Changes to a minibinder against a LAGLIDADG homing endonuclease domain protein

The target is a homing endonuclease LAGLIDADG domain-containing protein from Bacteria candidate phyla.

Target sequence: MKHHLVDTEQDNQQERLVSDDYLLGFVEGEGCFYIGVVRSRETISHWQVIYFFKVSQNPTGKLVLEQLKNRLACGYIKANSLSDKSDKSLAFVVRDLPSLTKKVIPFFKGKLLTKKAEDFEKFCRVIDLVISSNHLTKKGITKILDIAYSMNTAKRRYSKQEILAGYN

Starting binder sequence: MSLIEEFGLSDADLTELAKAKNFFDFLDVLDENFGEKTGLSLQSQDDLEKAMKLYNEVLDWKKANQ

A model of the two together, with the target as the first chain:
Amino acid sequence: MKHHLVDTEQDNQQERLVSDDYLLGFVEGEGCFYIGVVRSRETISHWQVIYFFKVSQNPTGKLVLEQLKNRLACGYIKANSLSDKSDKSLAFVVRDLPSLTKKVIPFFKGKLLTKKAEDFEKFCRVIDLVISSNHLTKKGITKILDIAYSMNTAKRRYSKQEILAGYN
Amino acid sequence: MSLIEEFGLSDADLTELAKAKNFFDFLDVLDENFGEKTGLSLQSQDDLEKAMKLYNEVLDWKKANQ
């Protein structure tokens, strides 16, 4: 009996498991598949393609974010805003390609239903271009920009022409 | 004023930030360990550009302290 001790933290996490369908519905409403571009000194083009998956929630929804993290077995949970102390919301974030390709994308593929599904499919297309290093070519970045600028994301800072000027 | 000064980043903070292998790694370090000091959500174009500016300052600091 004494050698039958179970890791209490792992057992507690399992006590309140939600279904995959619950998590899918949660991401349908709160999920973000982001594609962007920023200036960079590191790249030959002086542009960097940015991509991540994010889910934001009020602190009362922290358990759902933890379950999403545990189910995907990747990512991290952070405060959503620290510049506004009145905003206590949290975000679950995944930025790395291995986690996006092997864990995030497979979980959602074929399962999202709304305009979120359109953004997800566009996100997947961009990730495929990045994996194949097509984002390093003018032809590939042109396709990425066409996809990204058709997504339901925040206002774009740079024109496609400004970005393309950094590519051969 | 530099972003290092604006965010109150110590030499110990900069040593940790300078371990980042690339900008994506830097974003993860910022999100996980430096959200309170920087106040950056890293979920907007403005924040991502500010993060890139900070990354460049950390790289310059690293070169100067080699």
């Amino acid at each position: 009996m004494k050698h039958h001790l179970v890791d209490t933290e792992q057992d507690n996490q399992q006590e309140r498991l939600v279904s995959d369908d619950y998590l899918l519905g949660f991401v349908e409403g709160e999920g973000c598949f982001y594609i962007g571009v920023v200036r960079s000194r590191e790249t030959i083009s002086h542009w960097q393609v940015i991509y991540f998956f994010k889910v934001s929630q009020n602190p009362t929804g922290k358990l759902v974010l933890e379950q999403l993290k545990n189910r995907l077995a990747c990512g991290y949970i952070k405060a959503n805003s620290l510049s506004d102390k009145s905003d206590k919301s949290l975000a679950f974030v995944v930025r790395d390609l291995p986690s996006l390709t092997k864990k995030v994308i497979p979980f959602f593929k074929g399962k999202l239903l709304t305009k979120k599904a359109e953004d997800f499919e566009k996100f997947c297309r961009v990730i495929d271009l990045v994996i194949s290093s097509n984002h390093l070519t003018k032809k590939g970045i042109t396709k990425i920009l066409d996809i990204a600028y058709s997504m339901n994301t925040a206002k774009r800072r740079y024109s496609k022409q400004e970005i393309l000027a950094g590519y051969n | 004023m530099s972003l290092i000064e604006e965010f109150g980043l110590s030499d110990a903070d900069l040593t940790e930030l300078a371990k980042a292998k690339n900008f994506f790694d830097f974003l993860d370090v910022l999100d996980e360990n430096f959200g309170e000091k920087t106040g950056l959500s890293l979920q907007s174009q403005d924040d991502l550009e500010k993060a890139m500016k900070l990354y460049n300052e950390v790289l310059d600091w690293k070169k100067a302290n080699q």

All structures and outcomes described here are computed predictions that no measurement has verified.

The first trial changes binder methionine 52, which lies against the target's Arg39 and Ser40, to isoleucine. The change weakens predicted affinity, and the starting design remains the incumbent, the best design so far. The variant has no reliable modelled placement, so its contacts are unknown. A side chain that branches near the backbone may fit this surface less easily than flexible methionine.

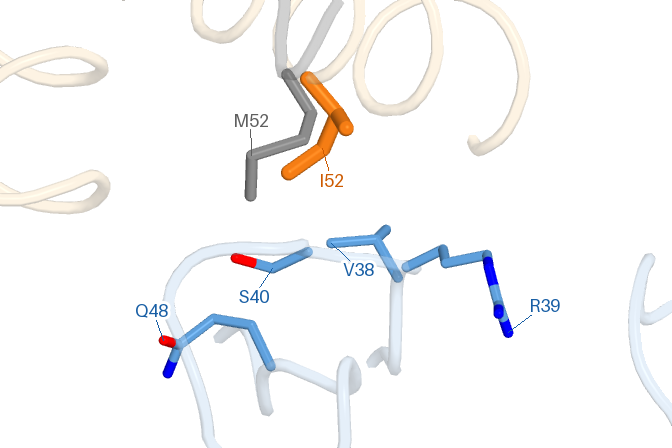
Methionine 52 to isoleucine near target Arg39 and Ser40, with the old side chain gray, the new one orange and target residues blue. Here and below, any dashes link polar atoms that lie close in one sampled model; the text goes by what most predictions agree on, which may be fewer bonds.

The second trial changes binder leucine 27 to isoleucine and leucine 48 to glutamate. Leu27 rests on target Arg95, and Leu48 on target Tyr34 and Ile50. If both changes are introduced, the predicted verdict for binding is severe impairment. No dependable complex emerges. Placing a charge against hydrophobic side chains is a plausible cost, although the two changes cannot be separated here.

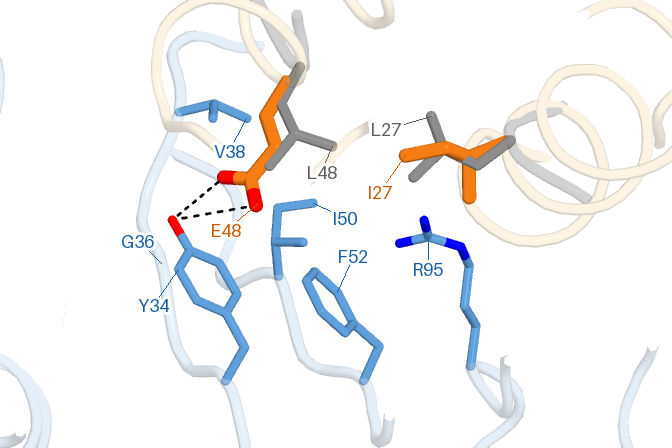
Leucine 27 to isoleucine and leucine 48 to glutamate, with target Tyr34, Ile50 and Arg95.

The third trial changes binder methionine 52 to leucine, again beside target Arg39 and Ser40. The bottom line is much poorer predicted binding, with the binder's position uncertain. Since both branched replacements fall short, hydrophobicity alone seems insufficient, and the site may need methionine's reach and flexibility.

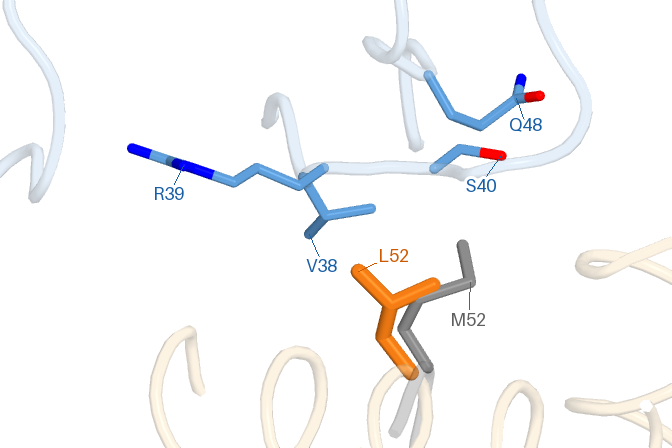
Methionine 52 to leucine, with target Val38, Arg39, Ser40 and Gln48.

The fourth trial changes glycine 39 to threonine and glutamine 43 to aspartate in a binder loop. Gly39 grazes target Leu82 and Ser83, while Gln43 hydrogen bonds to target Lys54 and Asn80. The pair is predicted to favor complex formation, and both changes are carried forward. Thr39 settles against Leu82 and Ser83, Asp43 forms a salt bridge with Lys54, and binder Glu32 now meets target Tyr76. Closer packing and charge pairing could each contribute.

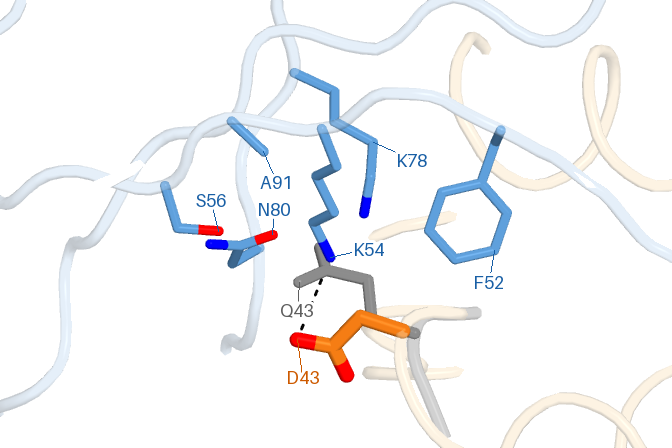
Glutamine 43 to aspartate, with target Phe52, Lys54 and Asn80.

The fifth trial changes binder asparagine 56, a hydrogen bond partner of target Arg41, to arginine. Benchmarked against the incumbent, the variant ranks lower for predicted binding. Arg56 still touches Arg41, bringing two positive charges together. Binder Asp60 loses its salt bridge to Arg41, and binder Tyr55 its hydrogen bond to target Glu42, which suggests that repulsion unsettles the neighboring contacts.

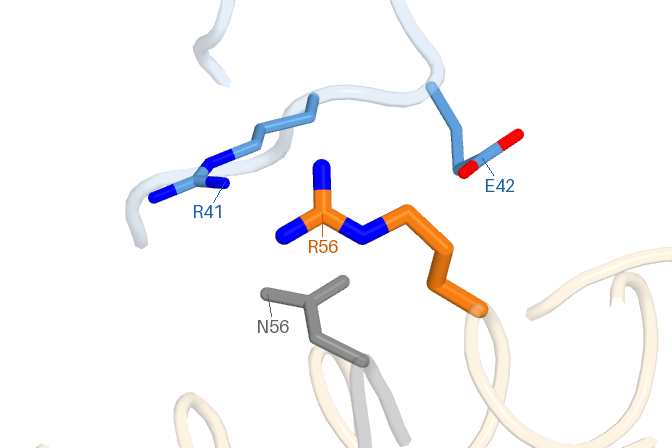
Asparagine 56 to arginine, with target Arg41 and Glu42.

The sixth trial changes binder leucine 27, which leans on target Arg95, to aspartate. This greatly weakens predicted affinity and leaves no trustworthy arrangement of the two proteins. An acid beside an arginine can look attractive, but arginine also offers a hydrocarbon stalk and a flat face for packing. Leucine probably uses such a surface in a way that short, charged aspartate cannot.

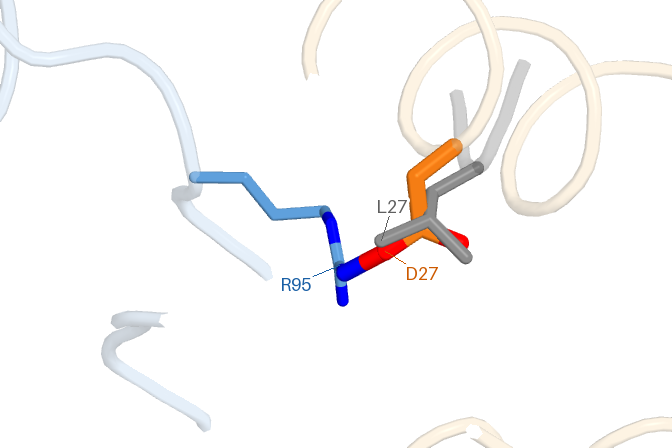
Leucine 27 to aspartate, with target Arg95.

The seventh trial changes binder aspartate 31 to tryptophan and aspartate 46 to glutamate. Asp31 hydrogen bonds to target Tyr76 and forms salt bridges with target Lys78 and Arg95, while Asp46 pairs with target Arg157. With both introduced, the predicted verdict is essentially no change in binding, and the incumbent stays. Trp31 lies against Tyr76 and Lys78 without the polar bonds, and Glu46 only brushes Arg157. Binder Phe23, Phe24 and Leu27 lose some packing, but binder Gln45 and Leu48 gain contacts with target Tyr34 and Phe52, respectively. The gains may offset the losses.

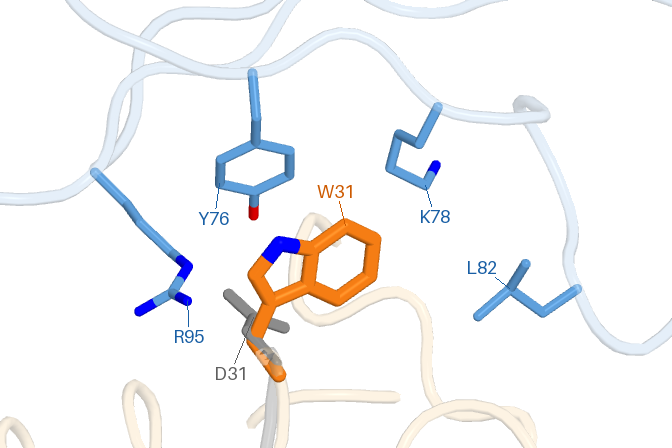
Aspartate 31 to tryptophan, with target Tyr76, Lys78 and Arg95 and the old binder laid onto the new pose.

The eighth trial changes binder phenylalanine 23 to histidine and aspartate 43 to histidine. Phe23 touches target Ile50 and bonds through its backbone to target Glu42, and Asp43 pairs with target Lys54. The upshot is far poorer predicted binding. The complex is too uncertain to read, but a more polar ring beside Ile50 and the loss of an acid beside Lys54 are both plausible causes.

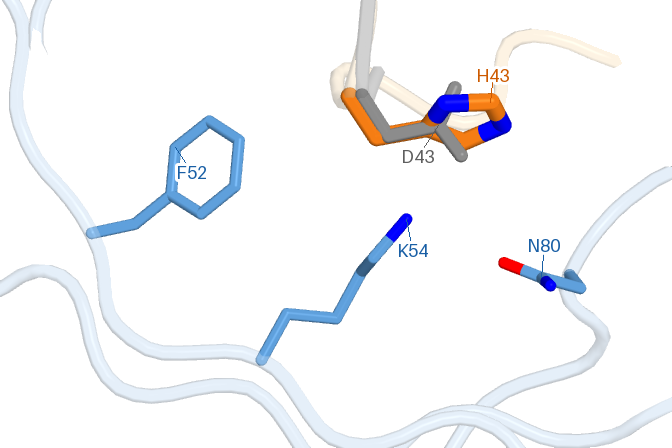
Aspartate 43 to histidine, with target Phe52, Lys54 and Asn80.

The ninth trial changes binder glutamate 49 to isoleucine. Glu49 contacts target Val38, Arg157 and Tyr158, hydrogen bonding to the tyrosine. The change is expected to disfavor complex formation. Ile49 still meets Arg157 and Tyr158 but loses Val38 and the hydrogen bond, and binder Glu32 parts from target Tyr76. The site appears to prefer a side chain that can accept a hydrogen bond.

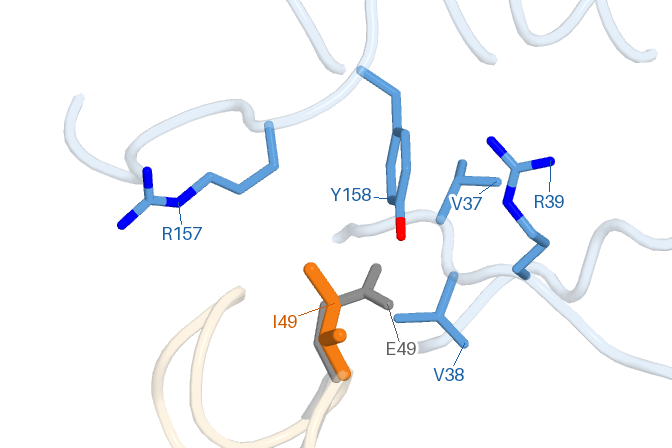
Glutamate 49 to isoleucine, with target Val38, Arg157 and Tyr158.

The tenth trial changes binder leucine 27 to aspartate and glutamate 49 to methionine. Leu27 touches target Arg95, and Glu49 target Val38, Arg157 and Tyr158. Against the incumbent, the variant ranks far lower for predicted binding, and it has no settled placement. Asp27 alone already produces a large loss, so the effect of Met49 cannot be judged.

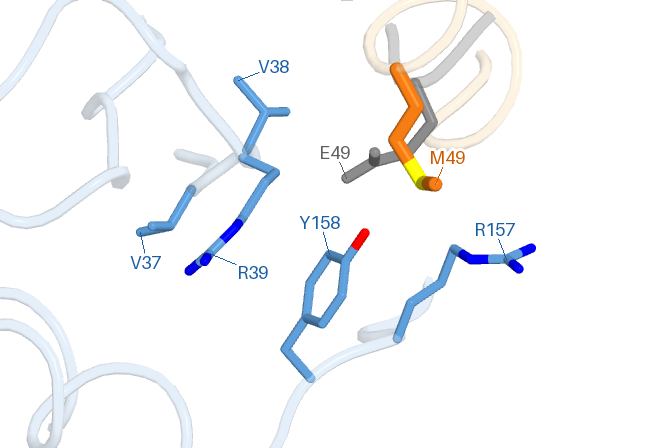
Glutamate 49 to methionine, with target Val38, Arg157 and Tyr158.

The eleventh trial changes binder aspartate 31 to leucine and leucine 59 to lysine. Asp31 bonds to target Tyr76, Lys78 and Arg95, whereas Leu59 scarcely reaches target Arg41. Together the changes sharply weaken predicted affinity. Leu31 keeps only packing against Tyr76 and Lys78, Lys59 grazes target Glu42, and the binder loop rearranges its backbone hydrogen bonds. The tryptophan variant loses the same salt bridges at no net cost, so their loss is an incomplete explanation. Leucine may compensate less well than a broad ring, or Lys59 may be unwelcome near Arg41.

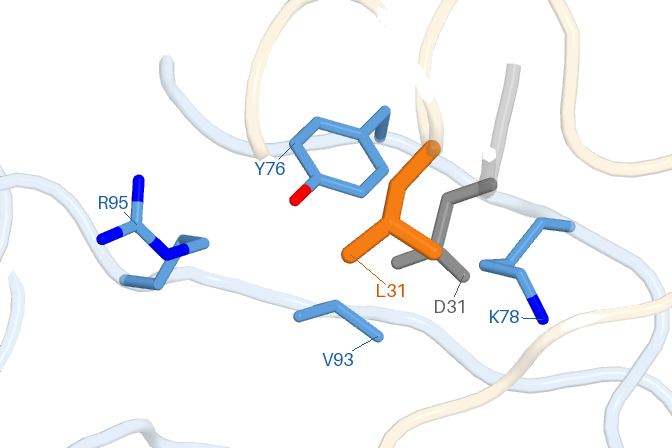
Aspartate 31 to leucine, with target Tyr76, Lys78 and Arg95.

The twelfth trial changes binder serine 41, whose backbone hydrogen bonds to target Lys54 and Lys78, to asparagine. If this change is made, the predicted verdict for binding is impairment. Asn41 makes a hydrogen bond to Lys54, but both backbone bonds disappear. The larger side chain may keep the loop backbone from seating closely.

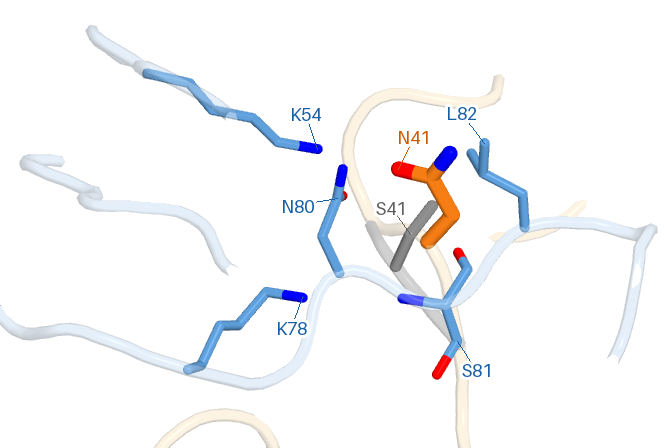
Serine 41 to asparagine, with target Lys54, Lys78 and Asn80.

The thirteenth trial changes binder aspartate 43, the salt bridge partner of target Lys54, back to glutamine. The bottom line is poorer predicted binding. Gln43 touches Lys54 and hydrogen bonds to target Asn80, but the charge pair is gone. Because binder Thr39 stays in place, this reversal isolates a benefit of Asp43, probably its negative charge.

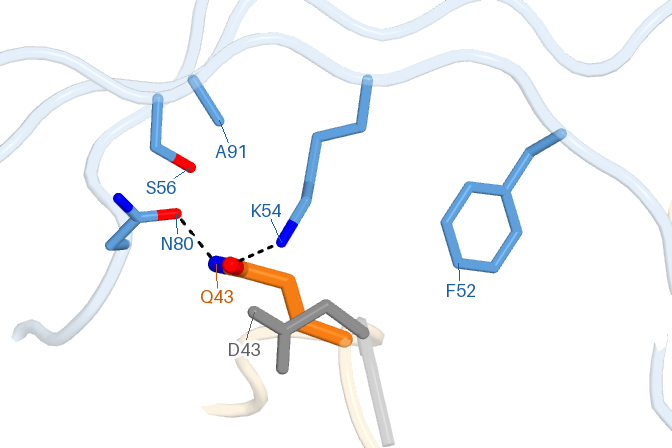
Aspartate 43 to glutamine, with target Phe52, Lys54 and Asn80.

The fourteenth trial changes binder glutamate 36 to lysine and aspartate 60 to serine. Glu36 rests on target Leu82, and Asp60 forms a salt bridge with target Arg41. The pair is predicted to disfavor complex formation. Lys36 hardly reaches Leu82, Ser60 has no lasting contact, and hydrogen bonds from binder Asn56 to Arg41 and from binder Ser41 to target Lys54 are lost. Removing acids opposite a basic surface is a likely cost, though neither change is isolated.

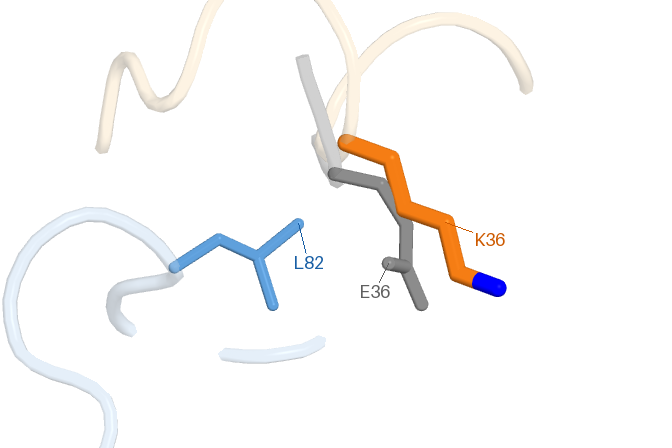
Glutamate 36 to lysine, with target Leu82.

The fifteenth trial changes binder serine 41 to alanine, at the position whose backbone bonds to target Lys54 and Lys78. Benchmarked against the incumbent, the variant ranks higher for predicted binding and replaces it. Ala41 keeps the backbone bond to Lys54, while the backbone of binder Leu40 takes over the bond to Lys78. Taken with the asparagine result, this suggests that a small side chain helps the loop present its backbone to both lysines.

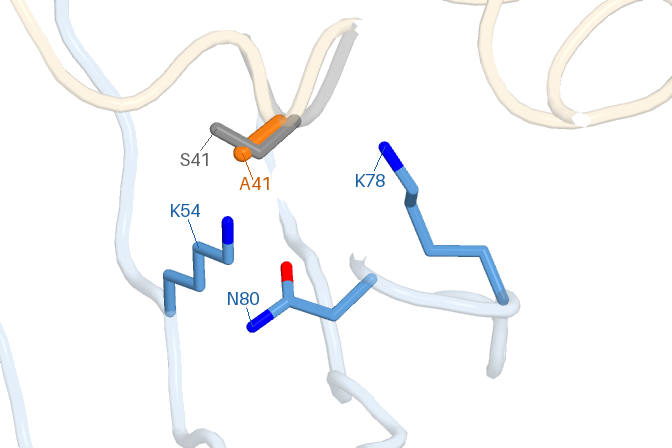
Serine 41 to alanine, with target Lys54, Lys78 and Asn80.

The sixteenth trial changes binder glutamate 49, which touches target Val38 and Arg157 and hydrogen bonds to target Tyr158, to aspartate. The change improves predicted affinity and is carried forward. Asp49 gives up Val38, keeps the Tyr158 bond and forms a salt bridge with Arg157. Elsewhere, binder Phe23 trades its bond to target Glu42 for contact with target Gln48, binder Gln45 meets Tyr158, and binder Glu36 leaves target Leu82. The shorter acid probably positions its carboxylate better for both partners.

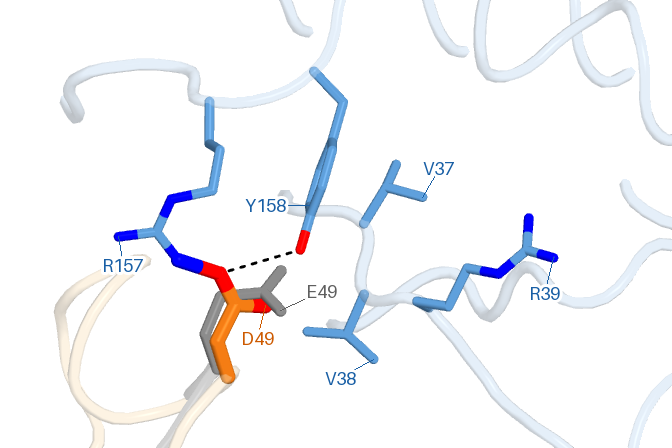
Glutamate 49 to aspartate, with target Val38, Arg157 and Tyr158.

The seventeenth trial changes binder leucine 42 to proline and leucine 48 to glutamine. Leu42 lightly touches target Phe52 and Arg95, and Leu48 sits against target Tyr34 and Ile50. With both introduced, the predicted verdict for binding is severe impairment. Pro42 meets target Phe52 and Lys54, and the loop gains backbone bonds. Gln48 bonds to Tyr34 and touches target Val38 but leaves Ile50, while binder Asp28 loses its salt bridge to Arg95. Lost hydrophobic packing, a reshaped loop or both may outweigh the new bonds.

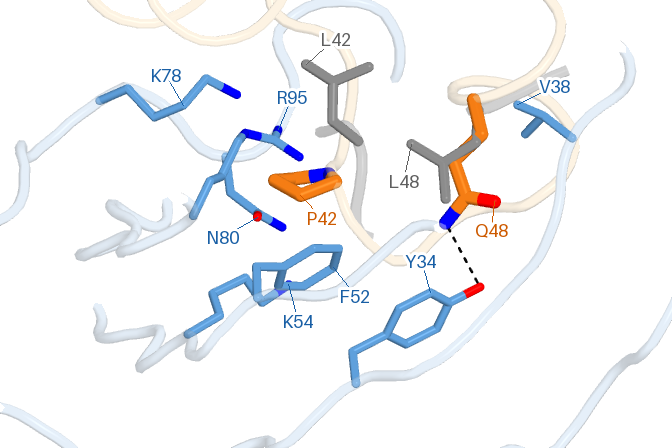
Leucine 42 to proline and leucine 48 to glutamine, with target Tyr34, Val38, Phe52 and Lys54.

The eighteenth trial changes binder glutamate 32, which lies against target Tyr76, to glutamine. In sum, predicted binding is about the same, and the incumbent keeps Glu32. Gln32 makes the same contact, so charge seems to matter little here.

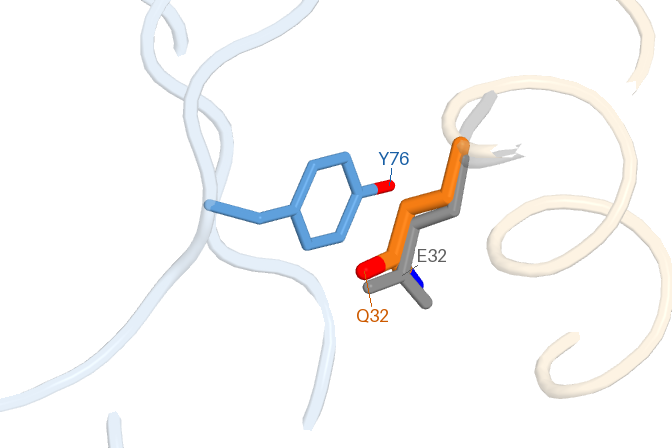
Glutamate 32 to glutamine, with target Tyr76.

The nineteenth trial changes only binder leucine 48 to glutamine, opposite target Tyr34 and Ile50. The change is predicted to strongly disfavor complex formation. Gln48 again bonds to Tyr34 and loses Ile50, while binder Phe23 and Asp28 lose packing against target Gln48 and Tyr76, respectively. Glutamine thus causes a large loss without the proline, probably because a hydrogen bond cannot repay the loss of leucine's hydrophobic fit.

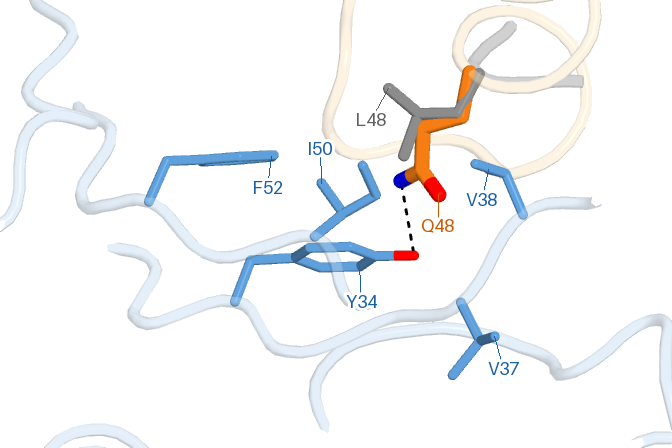
Leucine 48 to glutamine, with target Tyr34, Ile50 and Phe52.

The best design overall comes from the sixteenth trial and carries glycine 39 to threonine, serine 41 to alanine, glutamine 43 to aspartate and glutamate 49 to aspartate. It ranks far above the start for predicted binding, and its interface is modelled with confidence.

Final binder sequence: MSLIEEFGLSDADLTELAKAKNFFDFLDVLDENFGEKTTLALDSQDDLDKAMKLYNEVLDWKKANQ

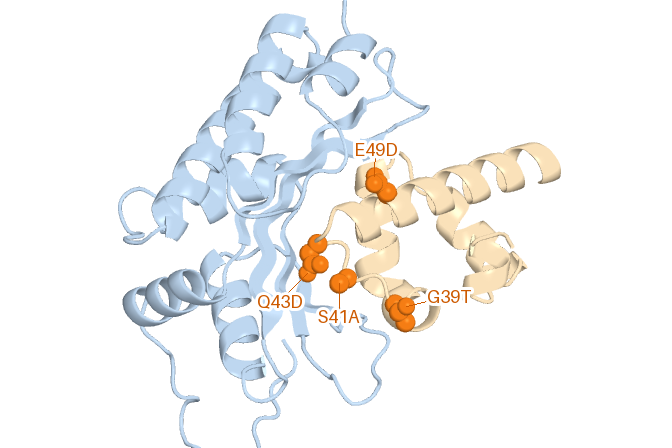
The whole final complex, with the target pale blue, the binder pale orange and side chains that differ from the start as orange spheres.

The predictions favor a binder that meets this target's basic surface with well-placed acids. The clearest cases are binder Asp43 opposite target Lys54 and binder Asp49 opposite target Arg157 and Tyr158. Binder Asp28 and Asp31 also pair with target Arg95, Asp31 with target Lys78, Asp46 with target Arg157 and Asp60 with target Arg41, though none of these is tested alone. In the binder loop, the predictions favor a small alanine at position 41. Thr39 adds contact with target Ser83, but its separate worth is unknown.

The predictions also favor keeping the binder's hydrophobic contacts: Leu48 on target Tyr34 and Ile50, Leu27 on target Arg95, unbranched Met52 on target Ser40 and, less certainly, Phe23 and Phe24 on target Ile50. They argue against polar replacements at binder position 48, aspartate at 27, branched side chains at 52, asparagine at 41, loss of the acid at 43 or 49, and a positive charge at 56 facing target Arg41.